Researcher: The target is a type II toxin-antitoxin system RelE/ParE family toxin: MSWAWEYAFGAEEAARTAPTAFLTEVERKAAELVRAAEAQYLQGRSHVGGDPKGGDITVPGGMFTYRIVVRAERVYVVQITHLGF

The starting nanobody, numbered sequentially like the target, is: QLQLVESGGGLVQPGGSLRLSCEASGFAVSRNPMYWYRQAPGKQRELVAFIIISGDTQYADSVKGRFTISRDNAKNTVYLQMNSLRPEDTAIYYCVTTLIDGFEVTTYWGKGTPVTVSS

Structure prediction before any mutation:
Amino acid sequence: MSWAWEYAFGAEEAARTAPTAFLTEVERKAAELVRAAEAQYLQGRSHVGGDPKGGDITVPGGMFTYRIVVRAERVYVVQITHLGF
Amino acid sequence: QLQLVESGGGLVQPGGSLRLSCEASGFAVSRNPMYWYRQAPGKQRELVAFIIISGDTQYADSVKGRFTISRDNAKNTVYLQMNSLRPEDTAIYYCVTTLIDGFEVTTYWGKGTPVTVSS
């Protein structure tokens, strides 16, 4: 099993209507988050604390929110927000 | 109970400034993305600016360089400083947040504060 990312249920639908250039940036950043999560959790340690696994991040054209599910080896993009021009 | 209460709107001449405030309750502005939307008469709602948990911000091209979003975590308040106002900025301005619980996304809107830019 290998780390990957995917759009979660609601964000899949939002992605169908978002501009391609913006989606390219979201997907590039999501792939970076996958690599970071893989490096962090391949050392056999989970973070201990109250902070949720995931967060917000900006990309050109907007932002997205993600969740990391370590047991699934997945980064889920759960919301995308595109700035209109 | 989650609430978003905007204030600071009003009538202002072109070239003027206004500072909008959004006082939040029921959640922390430091832990959720915060947005300003606006809606002009007869037009669709437009995302104007946002600030995410890290403090990173972005702006619509139409307001970039004139508007600044900020937050005061101690007051649980988000601001929109609007400078060099133009008649096309006339709209109702809404404070908005999204709360995400697992994969469920819920969007909350304030009632809005009207801004009129006119001679």

Every structure and binding effect we discuss is computed, not measured.

Binder Y35, in CDR1, rests against target M63 and T81. Would Y35H be a predicted gain or loss for binding?

Modeller: A predicted loss. The variant has no reliable pose, but histidine, being smaller and more polar, probably covers the target methionine less well.

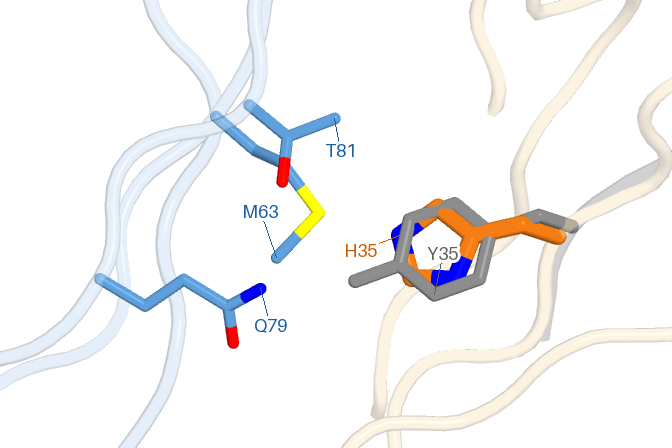
Y35H beside target M63, Q79 and T81, with the old side chain gray, the new one orange and target residues blue. Only one of the repeated predictions is pictured each time, with dashes for its possible hydrogen bonds; the text counts only contacts that most of the models share.

Researcher: Binder V105, in CDR3, touches target Q79. Does V105Q strengthen predicted binding?

Modeller: No, predicted binding gets weaker, and the binder's placement is uncertain. A compact nonpolar side chain may fit here better than a long, flexible amide.

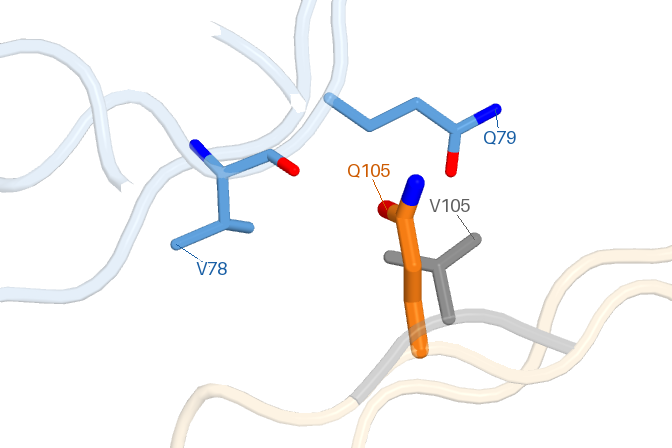
V105Q with target V78 and Q79.

Researcher: Binder Y35 meets target M63 and T81, while binder F50, in CDR2, covers target T58, G62, M63 and L83. Give me a call on Y35F+F50W: keep, cut, or indifferent?

Modeller: Cut; modelled binding worsens greatly, and no dependable pose emerges. The missing hydroxyl, the bulkier ring or both could be responsible.

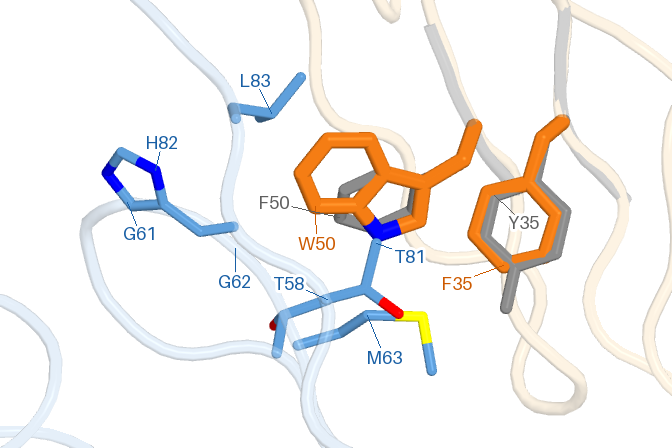
Y35F+F50W overlaid on the incumbent's pose, near target T58, G62, M63, T81 and L83.

Researcher: F50L+I100D changes that phenylalanine and binder I100, which lies against target T65 and R67. Does it do anything to predicted binding?

Modeller: Yes, it is predicted to weaken it sharply. Aspartate could in principle pair with arginine, but no trustworthy pose supports that. Both substitutions remove nonpolar surface, which may be the cost.

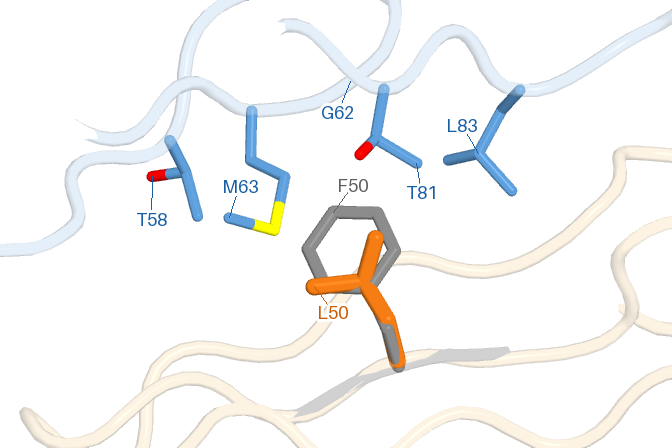
F50L overlaid on the incumbent's pose, near target T58, G62, M63 and L83.

Researcher: Binder I53, in CDR2, touches target D56 and makes a backbone hydrogen bond to it. Would I53P be a gain or a loss?

Modeller: A large predicted gain, so this variant becomes the incumbent. Proline still touches target D56, though the hydrogen bond is gone. Its ring restricts the backbone and may hold the loop in a shape that suits the target.

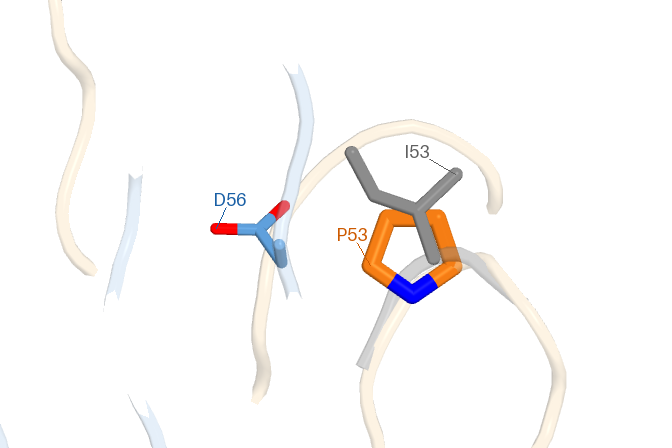
I53P with target D56.

Researcher: Binder Q58 hydrogen-bonds to the backbone of target V59 and G62 and touches G62 and L83. Binder T98 touches and hydrogen-bonds to target Q79. Does Q58M+T98N strengthen modelled binding?

Modeller: No, modelled binding stays about the same, and neither substitution is kept. Methionine trades the hydrogen bonds for packing against target T58, G61, G62 and L83, while asparagine only grazes Q79. The two effects may be small, or may cancel.

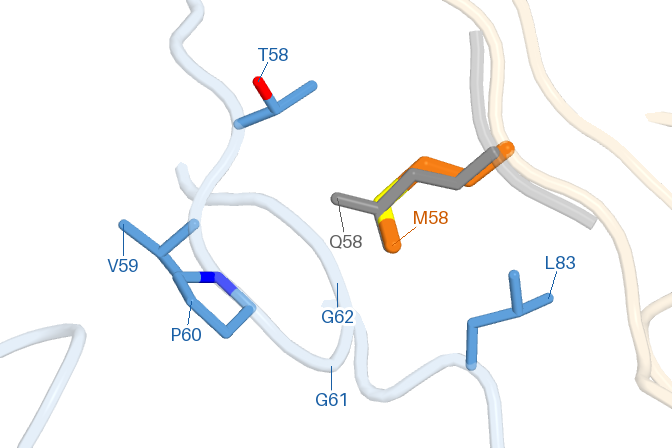
Q58M with target T58, V59, G61, G62 and L83.

Researcher: Q58M+I100T replaces the same glutamine along with binder I100, which now touches target T65, R67 and V78 and has a backbone hydrogen bond to R67. Keep, cut, or indifferent?

Modeller: Keep; predicted binding improves, and both join I53P in the incumbent. Methionine again lies across target T58, G61, G62 and L83. Threonine retains the T65 and R67 contacts, hydrogen bond included, but leaves V78, and binder T98 loses hold of target Q79. Broader packing at 58 or a smaller residue at 100 may help, but neither is isolated.

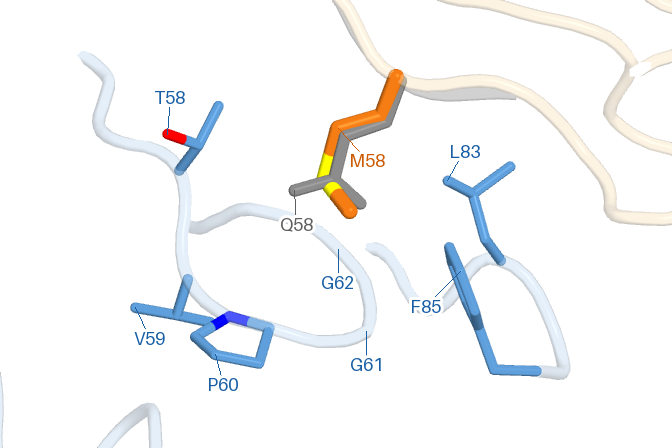
Q58M with target T58, G61, G62, L83 and F85.

Researcher: Binder F103, in CDR3, sits among target A8, V69, Y76 and V78. Does F103H do anything at all?

Modeller: Yes, it greatly weakens predicted binding and leaves the pose unresolved. That largely hydrophobic patch is probably a poor home for a polar ring.

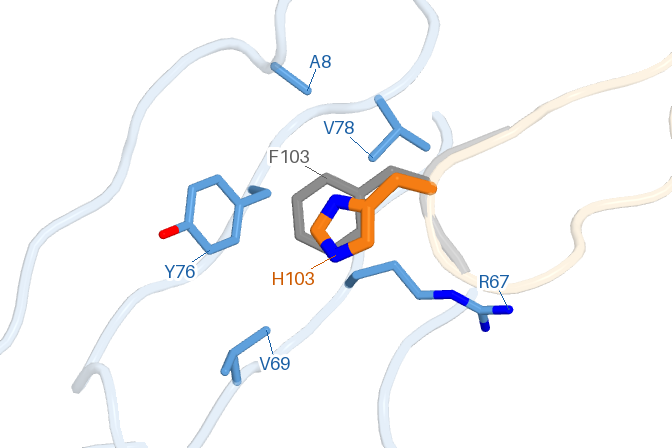
F103H overlaid on the incumbent's pose, near target A8, R67, V69, Y76 and V78.

Researcher: Binder Y59 only brushes target L83. Would Y59L be a gain or a loss?

Modeller: Neither one, by prediction, so the incumbent stays. Leucine makes similarly marginal contact, suggesting that this position contributes little.

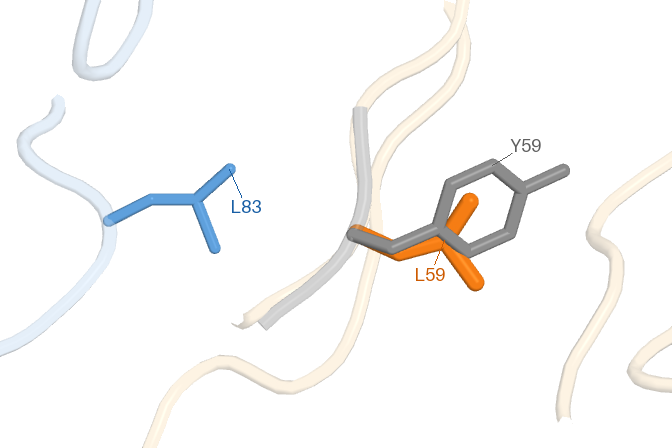
Y59L with target L83.

Researcher: Binder F50 covers target T58, G62, M63 and L83, and binder F103 occupies the patch around target Y76. Does F50Y+F103W strengthen computed binding?

Modeller: No, computed binding gets much weaker, with no convincing pose. Both rings grow and acquire a polar group, so crowding or buried polarity at either site is plausible.

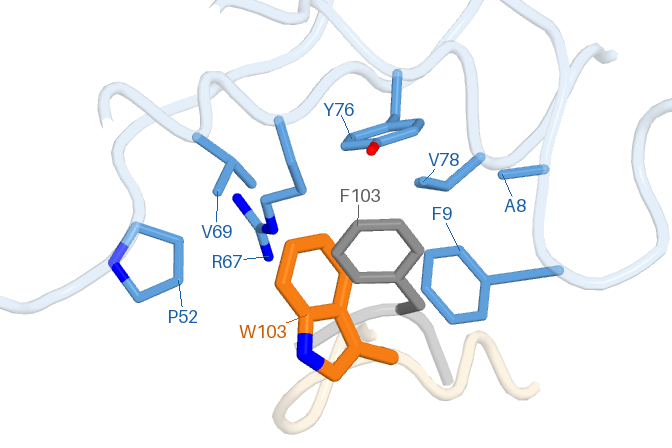
F103W with target A8, R67, V69, Y76 and V78.

Researcher: Near binder F50, I52 contacts target D56, I57, T58 and M63. What is your call on F50N+I52T?

Modeller: Cut; expected binding worsens severely. The new contacts are uncertain, but making both side chains smaller and polar probably strips the hydrophobic cover from target M63.

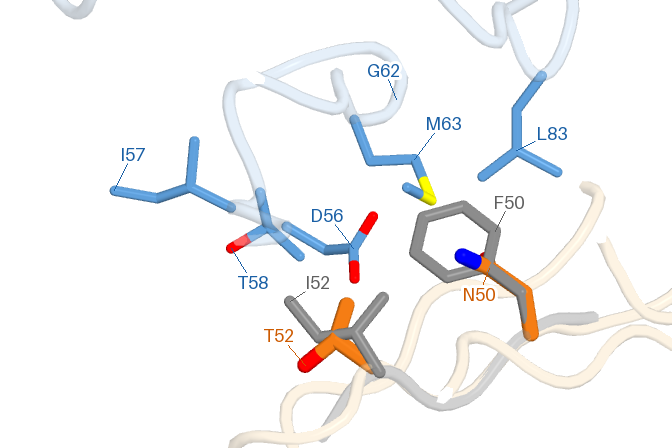
F50N+I52T overlaid on the incumbent's pose, near target D56, I57, T58, M63 and L83.

Researcher: The binder's own D56 leans on target T58 and hydrogen-bonds to it. Does D56N do anything to predicted binding?

Modeller: Not really, it is predicted to be neutral and is not carried forward. Asparagine loses the packing but preserves the hydrogen bond, so the negative charge seems dispensable.

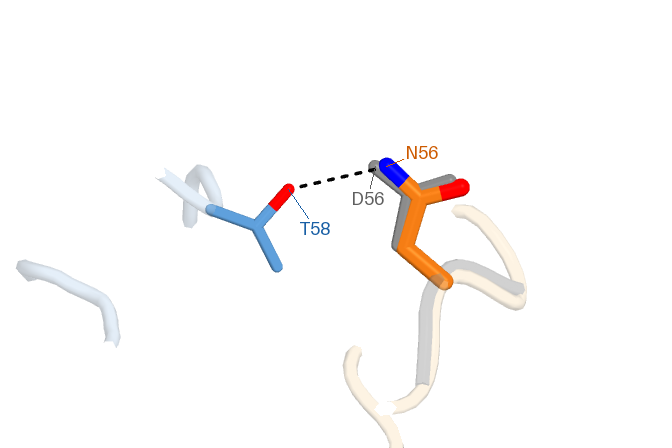
Binder D56N with target T58.

Researcher: Binder Y59 skims target L83, while binder T100 contacts target T65 and R67, with a backbone hydrogen bond to the latter. Would Y59K+T100N be a gain or a loss?

Modeller: A large predicted loss. Lysine still skims L83, but asparagine loses the hydrogen bond and hardly reaches target T65, R67 and V78. Binder F103 leaves target V69 and Y76, and binder D56 stops packing against target T58, although binder T98 regains target Q79. This suggests a displaced CDR3, though the lysine may contribute too.

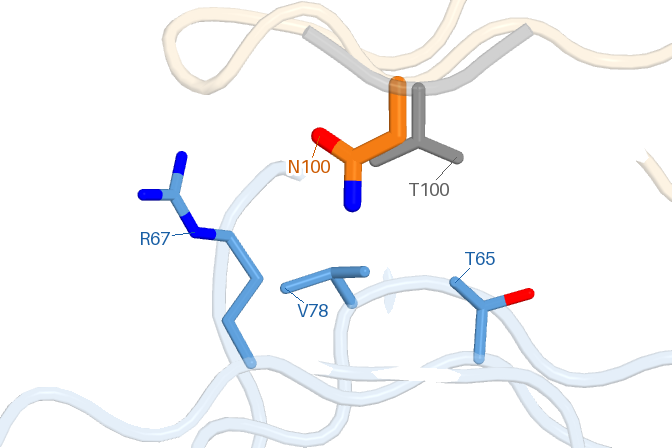
T100N with target T65, R67 and V78.

Researcher: In the incumbent, binder Y35 rests on target M63. Does Y35V strengthen modelled binding?

Modeller: No, modelled binding gets far weaker, and the binder cannot be placed reliably. Valine is probably too short to replace the ring against the methionine.

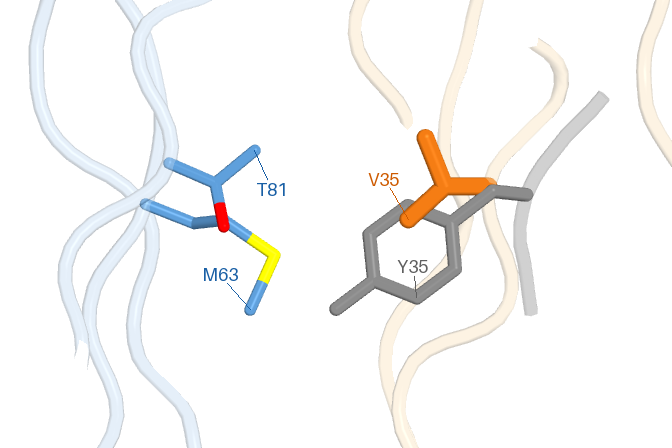
Y35V with target M63 and T81.

Researcher: Binder F50 spans target T58, G62, M63 and L83, whereas binder D101 has no consistent target contact. Keep, cut, or indifferent on F50V+D101M?

Modeller: Cut; predicted binding worsens. Valine scarcely reaches M63 and L83, methionine finds no steady partner, and binder D56 loses its packing against target T58. The missing ring is the likelier cause, though the pair does not establish that.

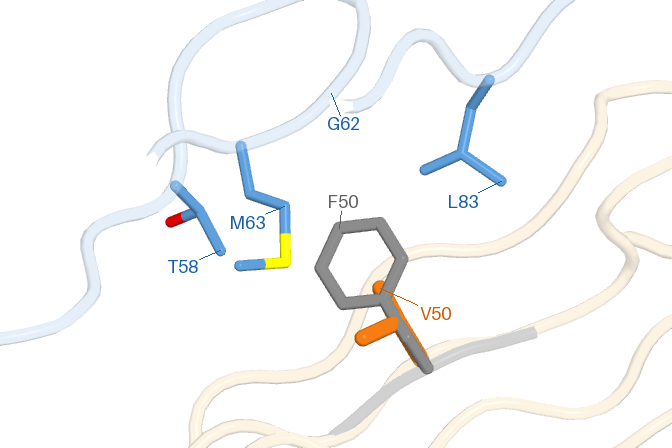
F50V with target T58, G62, M63 and L83.

Researcher: Binder I52 lies along target D56, I57, T58 and M63, and binder D56 touches and hydrogen-bonds to target T58. Does I52V+D56R have any effect?

Modeller: Yes, it weakens computed binding drastically, leaving no credible pose. Valine might open a gap, or the long arginine might disrupt the close polar contact with T58.

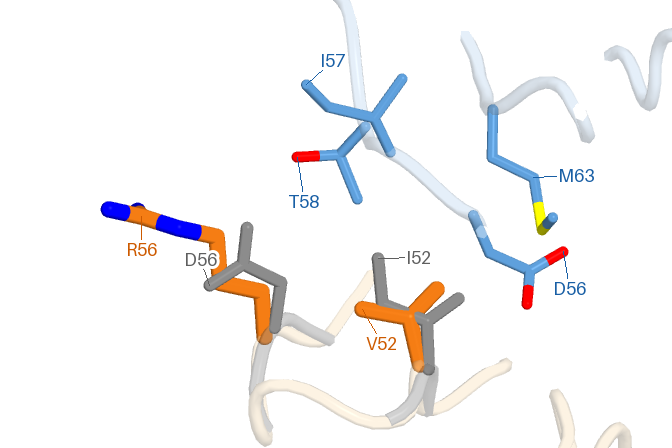
Binder I52V+D56R overlaid on the incumbent's pose, near target D56, I57, T58 and M63.

Researcher: Binder Y59 has just its glancing contact with target L83. Would Y59V be a gain or a loss?

Modeller: Neither one; predicted binding is about level, and tyrosine stays. Valine also brushes L83, while binder M58 loses contact with target T58 at no evident cost. Position 59 again looks peripheral.

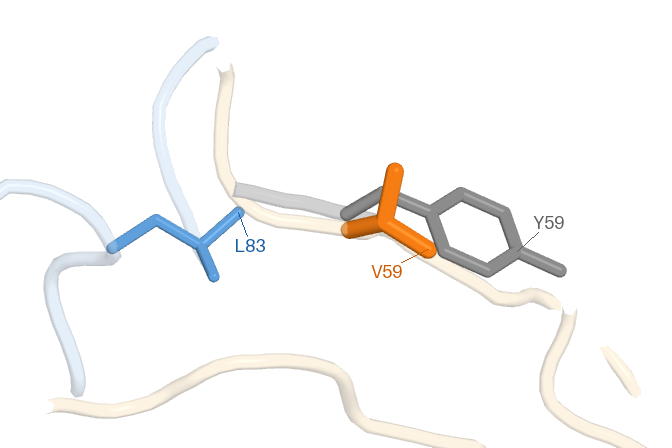
Y59V with target L83.

Researcher: Binder F103 nestles against target A8, V69, Y76 and V78. Does F103L strengthen predicted binding?

Modeller: Yes, predicted binding strengthens, and F103L enters the incumbent. Leucine contacts target R67, Y76 and V78, and binder T98 regains target Q79. Meanwhile, binder T100 leaves target T65, and binder G102 loses a backbone hydrogen bond to target R67. A smaller side chain that remains hydrophobic may let the loop settle better, but these mixed changes do not clearly explain the gain.

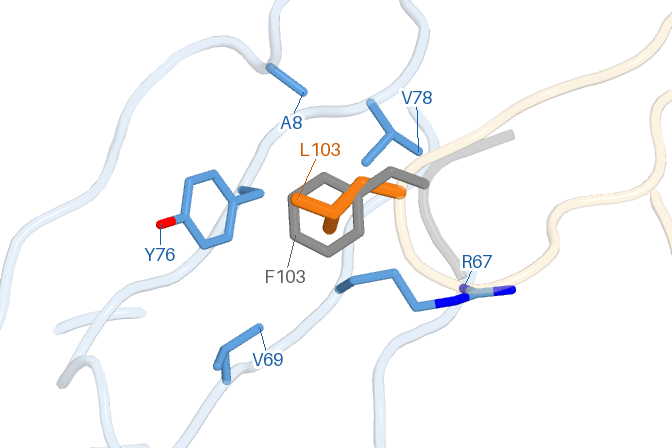
F103L with target A8, R67, V69, Y76 and V78.

Researcher: Binder P33, in CDR1, touches target D56 and M63. Give me a call on P33H.

Modeller: Cut; predicted binding worsens greatly. Histidine keeps those contacts, adds target T65, and hydrogen-bonds to target D56, T65 and Q79. Binder Y35 also gains a hydrogen bond to Q79, and binder F50 reaches target T81. However, binder F50 and I52 both lose target T58, and I52 loses target I57. The new bonds probably cannot repay the disturbed packing and the cost of taking polar groups out of water.

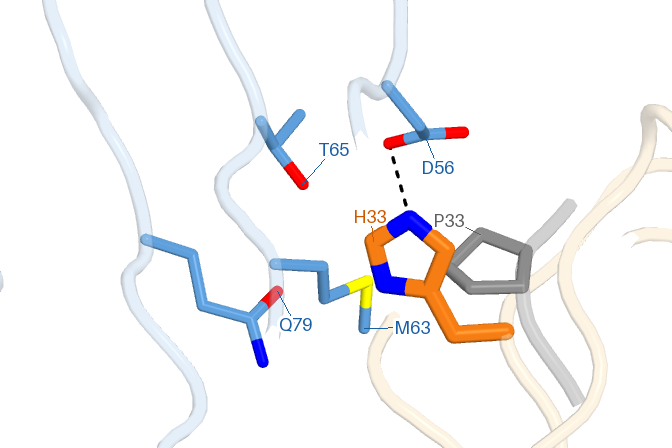
P33H with target D56, M63, T65 and Q79.

Researcher: Which design comes out best overall?

Modeller: The one carrying I53P+Q58M+I100T+F103L. It is predicted to bind far better than the start, and its interface is modelled with confidence.

Its sequence is: QLQLVESGGGLVQPGGSLRLSCEASGFAVSRNPMYWYRQAPGKQRELVAFIIPSGDTMYADSVKGRFTISRDNAKNTVYLQMNSLRPEDTAIYYCVTTLTDGLEVTTYWGKGTPVTVSS

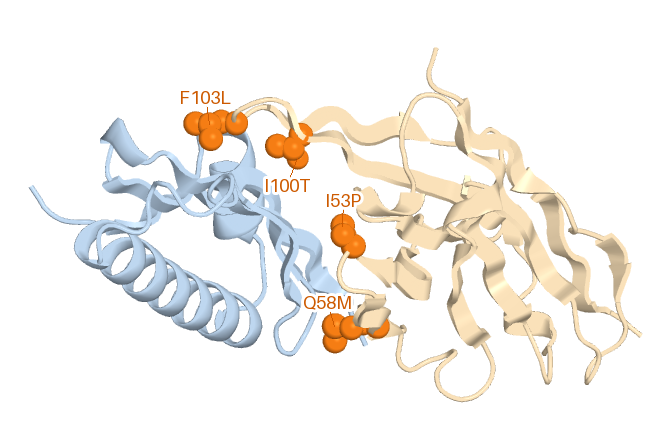
The final complex, with the target pale blue, the binder pale orange and side chains that differ from the start as orange spheres.

Researcher: What does this target want from a binder?

Modeller: The predictions favor close, mostly nonpolar cover over the target's strands. Around target M63, that means binder P33, Y35, F50 and I52, with binder L47 and M58 against target L83. Single substitutions support keeping proline at 33 and tyrosine at 35. Every variant changing 50 or 52 fares worse too, although each carries two substitutions.

They also favor proline at binder 53, beside target D56, and leucine at binder 103, against target R67, Y76 and V78. Binder M58 and T100 are supported as a pair, and valine suits binder 105 better than glutamine does. Binder 56 can hydrogen-bond to target T58 as either aspartate or asparagine, while binder 59 tolerates leucine or valine.

The predictions argue against shrinking the hydrophobic side chains around target M63, putting a polar ring at binder 103, or adding hydrogen bonds at the expense of the central packing.